Biochemist: A tryptophan on one of the target's helices marks this site, along with a strand rich in tyrosines. The target is a signal peptide protein from Pseudomonadota, possibly just one domain, and the design is a 64-residue minibinder.

Target: MLRNMIVATTAAIIFPLPTFAAEFTFPPGSSVTGRSVTQLSTEWWQWAMSIPQETSPLRDSTGANCGTAQQGAVWFLAGGFGSSKIRRTCVVPANKPLFFPVVNMLYYPAKGNDTYTCGEAKAAAALNNESAIDLFVELNGVALQDVKRYRVASDKCFDIFERIQPELHPYKAYPSASDGYWILLKPLQRGRYTLKFGGRYNRESSAYGHLVQDIEYELIAQ

Starting binder: MAKYSAEVNFNGPMVMPAKADKLEEFADNYGVDIKDPSKLDIKELEKVLKKELGADRVKIEELK

Structure prediction before any mutation:
Amino acid sequence: MLRNMIVATTAAIIFPLPTFAAEFTFPPGSSVTGRSVTQLSTEWWQWAMSIPQETSPLRDSTGANCGTAQQGAVWFLAGGFGSSKIRRTCVVPANKPLFFPVVNMLYYPAKGNDTYTCGEAKAAAALNNESAIDLFVELNGVALQDVKRYRVASDKCFDIFERIQPELHPYKAYPSASDGYWILLKPLQRGRYTLKFGGRYNRESSAYGHLVQDIEYELIAQ
Amino acid sequence: MAKYSAEVNFNGPMVMPAKADKLEEFADNYGVDIKDPSKLDIKELEKVLKKELGADRVKIEELK
Repeated sequence: MLRNMIVATTAAIIFPLPTFAAEFTFPPGSSVTGRSVTQLSTEWWQWAMSIPQETSPLRDSTGANCGTAQQGAVWFLAGGFGSSKIRRTCVVPANKPLFFPVVNMLYYPAKGNDTYTCGEAKAAAALNNESAIDLFVELNGVALQDVKRYRVASDKCFDIFERIQPELHPYKAYPSASDGYWILLKPLQRGRYTLKFGGRYNRESSAYGHLVQDIEYELIAQ
Repeated sequence: MAKYSAEVNFNGPMVMPAKADKLEEFADNYGVDIKDPSKLDIKELEKVLKKELGADRVKIEELK
């Protein structure tokens, strides 16, 4: 008595590649090249404020100025002014971390206002970030989880003009402080990437109003 | 002791505070050329600073 032959169907086991948002960033509280994310956040503002308005990466609607005044081991990316969506194309080095704010506040005193304390400056810089919402960071469609964990405040207060030659300083802008959500991307392999980031402040009648950041970069790593 | 405080807010995203004994001092603090600044009240000065600085909001308060 012959039994029917059993046809064994071998199912191919396909292991899905893990999708993980946090692998493209350094974790919160990281240091690279001997500088903490806290120190980098201060240097980022000093970089941004050292550039004339005509060539500012913050005012750049295309990304043509994204390489302006870049130096050192970390490449800075800019957010923008206002609440408009901004789309930029930027050539970035494949061998450097990329550093940018998702949302952040700078507090810097007006001319002749040296009576403020560093503690007061830090408190003011922090004010809206406690209520920040809709924070996002996305690289090639992969979302960073728990963006709120990336909150960074400046440690020492600073002069925002420190990167400019001293004789060209408009005035002494101390104490300056910053607070916000800052991302340090790991160096990108050579190729093309879409980076999206932003968020908004959610304080009724705050001094800052309802700031919205909505930034998209096409990054060309090379 | 300052009698007034000001905050100039830029939606980009920066806050530039000042304190002064007299309202007209804010013109110099913010580097704005205002004709006869001592003749402006708080609301008039807020409007002028907002316009001249391209700010999103200006708030001036009298301190007690």

Structural biologist: Every structure and outcome here is a computational prediction, not an assay result. That tryptophan is W45, and binder P13 and M14 rest against it. The binder's second strand pairs with the target backbone at L106, Y108 and A110. Each variant is compared with the template, the best design so far.

Biochemist: Take E7->L with K19->F. In the binder, strand residue E7 grazes target A207, while K19, on the pairing strand, lies against target Y116 and makes a backbone hydrogen bond to N113. Is this a better binder?

Structural biologist: No, it is predicted to be far poorer. No reliable docking emerges. Both replacements trade charge for hydrophobicity, and either could be responsible.

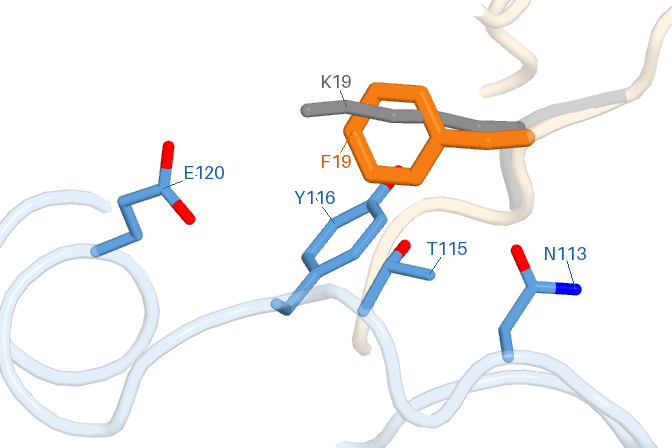
K19->F laid onto the earlier pose near target N113, Y116 and E120, with the old side chain gray, the new one orange and target residues blue. In every panel, a dashed line is a polar contact in that particular model; the text goes by what most predictions agree on, which may be fewer bonds.

Biochemist: Binder V15 pairs with target L106 and Y108 and touches Y208. What would you anticipate from V15->Y?

Structural biologist: A large decline in predicted binding. Tyrosine keeps those contacts and adds target M105 and Y107, but binder P17 loses its backbone bond to A110. The ring may be too bulky for the strands to lie close.

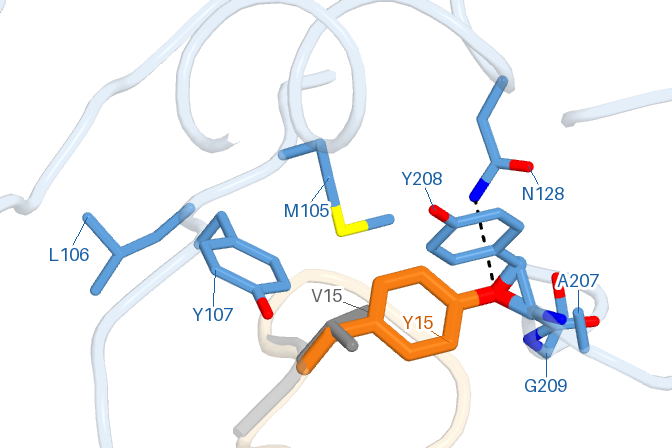
V15->Y among target M105, Y107 and Y208.

Biochemist: Now V15->I at the same spot, with R57->H. Binder R57, on the third strand, bonds to the backbone of target S206 and touches A207. Does this retain, exceed or fall short of the template's binding?

Structural biologist: It falls short in the prediction. Isoleucine also reaches M105 and Y107, while histidine keeps A207 but drops the hydrogen bond. The cost could come from that loss or from crowding at position 15.

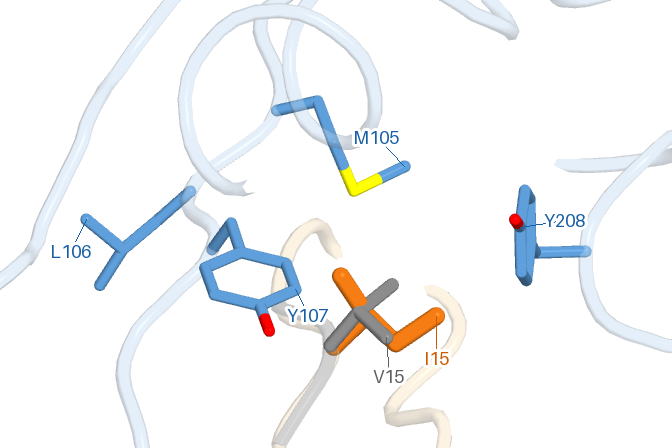
V15->I beside target M105, Y107 and Y208.

Biochemist: Does P17->A with K19->E damage the interface? Binder P17 nestles against target Y107, P109 and Y116 and pairs with A110, and K19 lies on Y116.

Structural biologist: Yes, predicted binding suffers badly. The model cannot place this variant with confidence. Alanine offers less surface, and glutamate might be repelled by nearby target E120, but the effects cannot be separated.

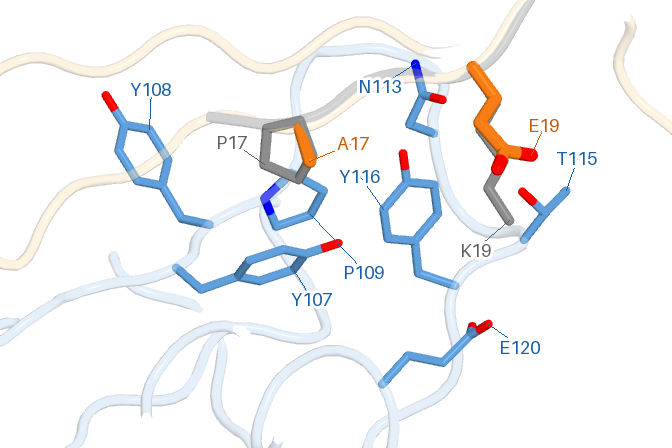
P17->A and K19->E laid onto the earlier pose near target Y107, Y116 and E120.

Biochemist: Would A18->Y with K19->I bind better? Binder A18 only brushes target A110, N113 and Y116, next to where K19 meets the last two.

Structural biologist: No, the prediction is much poorer. Again there is no trustworthy complex to inspect. Tyrosine may not fit, or the lysine's charge may be missed.

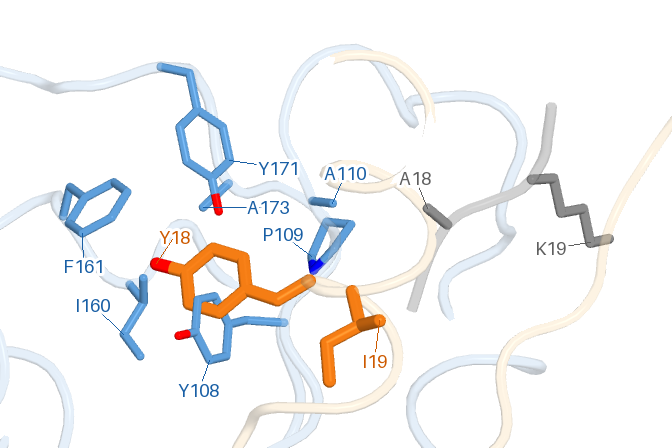
A18->Y and K19->I laid onto the earlier pose, with target Y108, A110 and Y171.

Biochemist: Binder M16, midway along the pairing strand, lies against target Y108 and A110. What do you expect from M16->L?

Structural biologist: A steep decline in modelled binding. Leucine keeps Y108 but loses A110, although binder P17 now touches Y108 too. A shorter, branched side chain probably follows this surface less well.

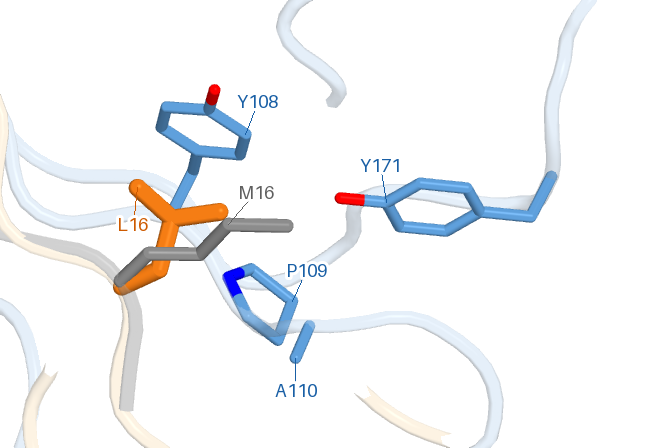
M16->L near target Y108 and A110.

Biochemist: Next is G12->L with R57->Y. Binder G12, in a loop, skims target G80, F81 and G82, and R57 contacts S206 and A207. How does this compare with the template?

Structural biologist: Its predicted binding falls far short. No dependable binding mode appears. The loop may need glycine's flexibility, though the tyrosine could equally be at fault.

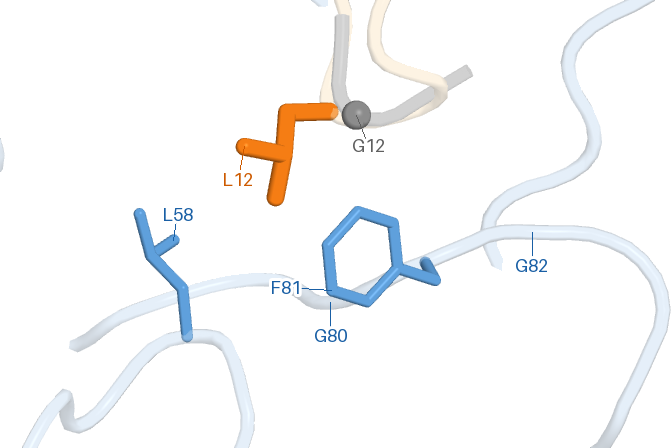
G12->L near target G80, F81 and G82.

Biochemist: Does P17->E with K19->R hurt? These replace the binder's proline against target Y107, P109 and Y116 and its lysine by N113 and Y116.

Structural biologist: No, predicted binding benefits, and this becomes the template. E17 hydrogen-bonds to Y107 and adds a backbone bond to Y108, plausibly through the amide hydrogen that proline lacks. R19 keeps the lysine's contacts and forms a salt bridge with target E120. Binder E7 and N9 also gain bonds, to target Y107 and Y208 respectively. The two replacements share the credit.

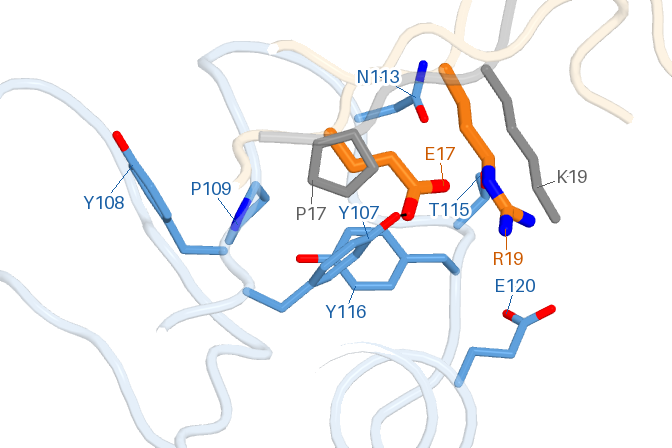
P17->E and K19->R with target Y107, Y108, Y116 and E120.

Biochemist: Binder E7 now bonds to target Y107 and Y208, and R19 contacts N113, Y116 and E120. Is E7->F with R19->M better?

Structural biologist: No, it is computed to bind far more weakly. Phenylalanine touches both tyrosines without hydrogen bonds, and methionine merely grazes target T115. Hydrophobic contact apparently cannot make up for the lost polar interactions.

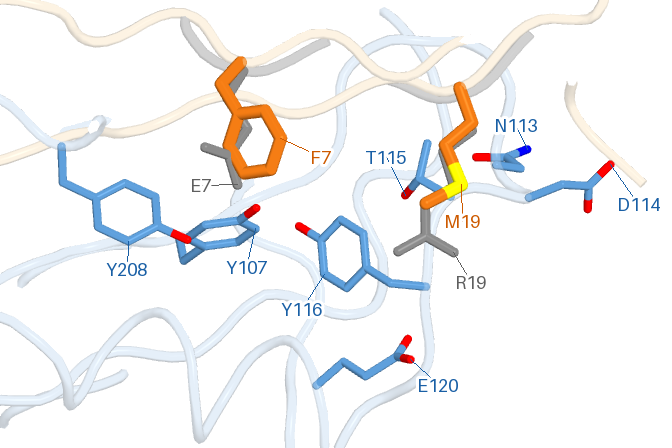
E7->F and R19->M near target Y107, Y208 and E120.

Biochemist: Back to binder M16, against target Y108 and A110. What would M16->W do?

Structural biologist: Predicted binding declines sharply. Tryptophan keeps both contacts and bonds to target Y171 and the P109 backbone. However, binder E7, N9 and V15 each lose a contact, suggesting that the large ring shifts the binder.

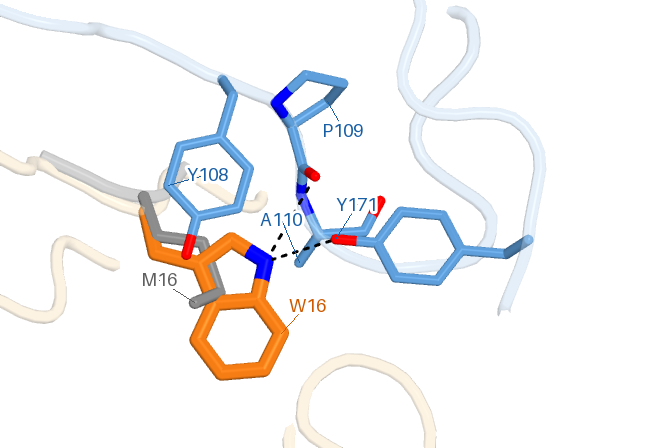
M16->W beside target Y108, P109 and Y171.

Biochemist: M16->R replaces that same methionine, together with E17->P. Binder E17 bonds to target Y107 and pairs with Y108 and A110. Does the variant retain, exceed or fall short?

Structural biologist: It is predicted to fall short. Arginine bonds to target Y171, but proline gives up the hydrogen bonds to Y107 and Y108, and binder N9 loses its bond to Y208. Weaker strand pairing is a likely contributor.

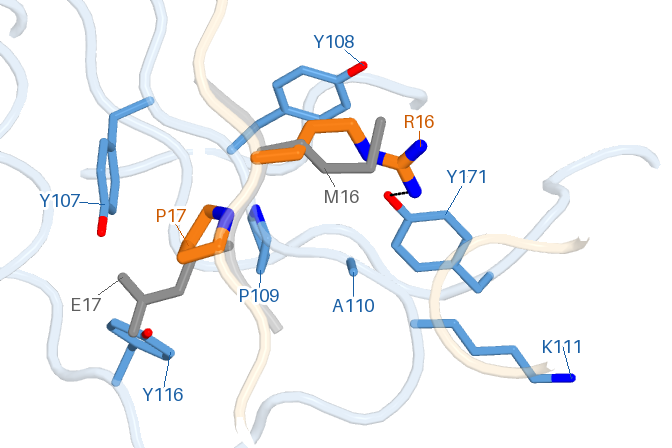
E17->P and M16->R with target Y107, Y108 and Y171.

Biochemist: In this template, binder G12 is just within reach of target M105. Does G12->P damage the interface?

Structural biologist: Yes, modelled binding suffers. Proline settles against target F81, while binder E7 no longer packs against Y107. The rigid ring may restrict the loop.

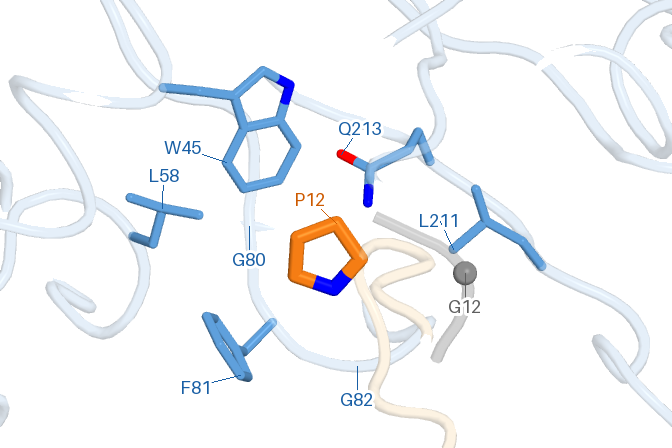
G12->P near target F81, with the old binder laid onto the new pose.

Biochemist: Consider M16->Q with G31->D. Binder M16 still lies on target Y108 and A110, and loop residue G31 has no consistent partner. Is this a better binder?

Structural biologist: Yes, it is predicted to be better, and it becomes the template. Glutamine keeps both contacts and hydrogen-bonds to target Y171. Tryptophan and arginine make that bond too, so glutamine's methionine-like shape may also matter. D31 makes no lasting contact, but an indirect contribution remains possible.

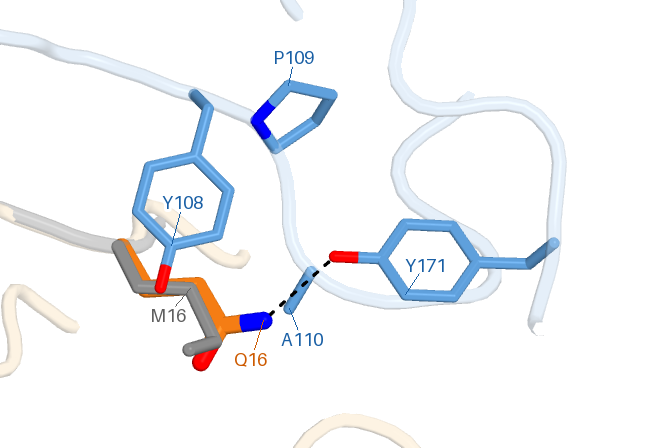
M16->Q beside target Y108, A110 and Y171.

Biochemist: In the new template, binder E7 only skims target Y107, and A18 skims A110 and N113. What do you anticipate from E7->D with A18->I?

Structural biologist: A large drop in computed binding. Aspartate makes only glancing contacts. Isoleucine presses on A110, while binder helix residues N29 and Y30 lose their hold on target K111 and A110, and P13 loses L211. The added bulk may push the helix away, though the aspartate could contribute.

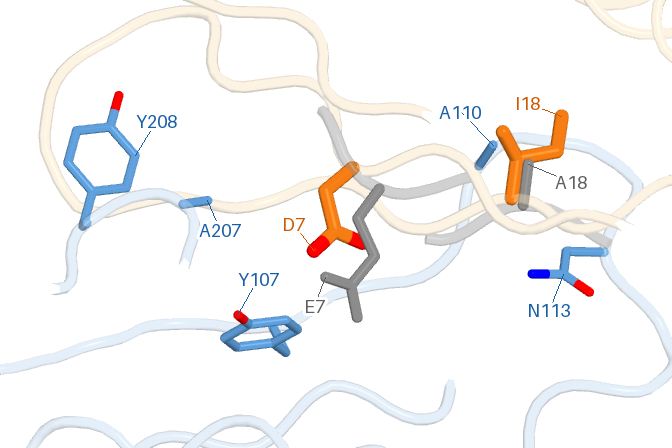
A18->I and E7->D near target A110 and Y107.

Biochemist: Binder P13, at the start of the pairing strand, touches target W45 and L211 and pairs with L106. Where does P13->Q stand against the template?

Structural biologist: It exceeds it in predicted binding and takes its place. Glutamine gives up W45, keeps L106 and L211, and bonds to the backbones of target G80 and G82. Binder N11 gains a backbone bond to L211, although N29 loses one bond to K111. The amide side chain seems well suited to that loop's backbone.

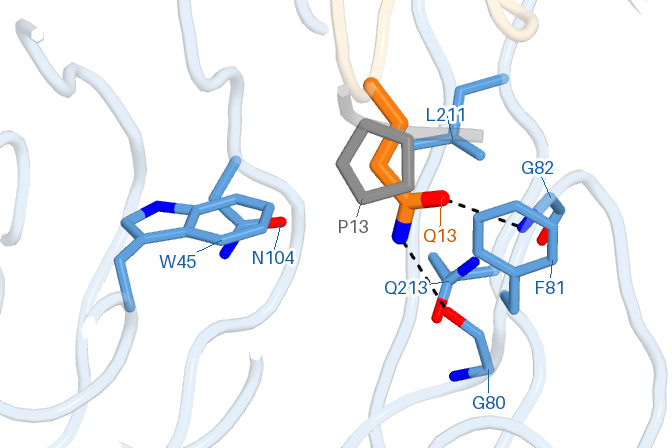
P13->Q near target W45, G80, G82 and L211.

Biochemist: Does E17->P with R57->M do damage? Binder E17 still bonds to target Y107, Y108 and A110, and R57 now bonds to the A207 backbone.

Structural biologist: Yes, binding is expected to suffer. Proline again forfeits the bonds to Y107 and Y108, methionine only brushes target Y208, and binder M14 loses target M49. Both replacements remove hydrogen bonds, so either may matter.

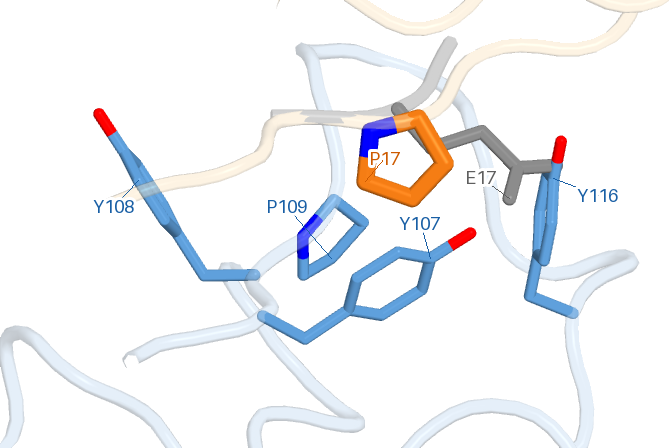
E17->P beside target Y107, Y108 and Y116.

Biochemist: And A2->E with G12->A? Binder A2, in a loop, has no regular partner, while the G12 backbone now bonds to target N128. Is that better?

Structural biologist: No, it is a poorer binder in the prediction. E2 bonds to target T115, but A12 loses N128 and touches L211, which binder N11 lets go. Binder E7 also loses its bond to Y107. Even a methyl may disturb this loop, though alanine is not tested alone.

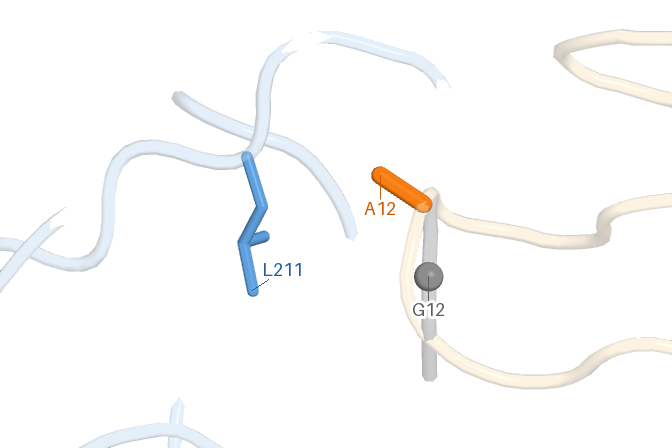
G12->A beside target L211, with the old binder laid onto the new pose.

Biochemist: Which design is best overall?

Structural biologist: The one carrying P13->Q, M16->Q, P17->E, K19->R and G31->D. It is predicted to bind far better than the start, with a confidently modelled interface.

Final binder: MAKYSAEVNFNGQMVQEARADKLEEFADNYDVDIKDPSKLDIKELEKVLKKELGADRVKIEELK

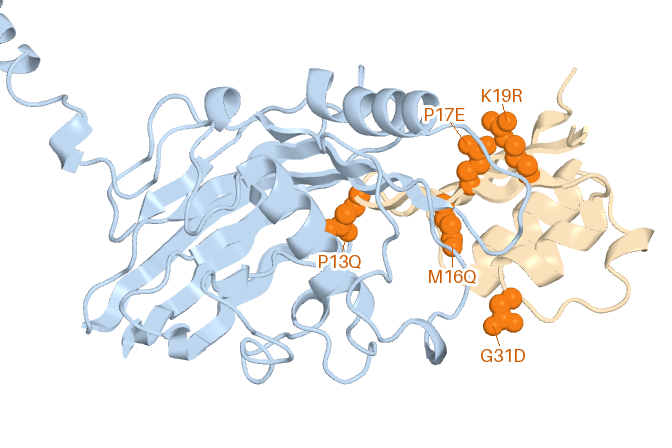
The final complex, with the target pale blue, the binder pale orange and side chains that differ from the start as orange spheres.

Biochemist: So what does this target want?

Structural biologist: The predictions favor a binder strand paired with target L106, Y108 and A110. Along it, they favor glutamine at 13 for the G80 and G82 backbones, compact valine at 15, and slender, polar glutamine at 16 for Y171. Glutamate at 17 serves Y107, and arginine at 19 meets E120. Binder M14, never varied, supplies hydrophobic contact with W45, M49 and F81. Around the strand, the favored design keeps E7 by Y107 and Y208, flexible G12, small A18, and R57 by the A207 backbone.

The predictions disfavor tyrosine at 15, leucine or tryptophan at 16, and proline at 12. On weaker evidence from paired replacements, they also disfavor proline at 17, bulk at 18, hydrophobic residues at 7, and losing the positive charge at 19 or 57.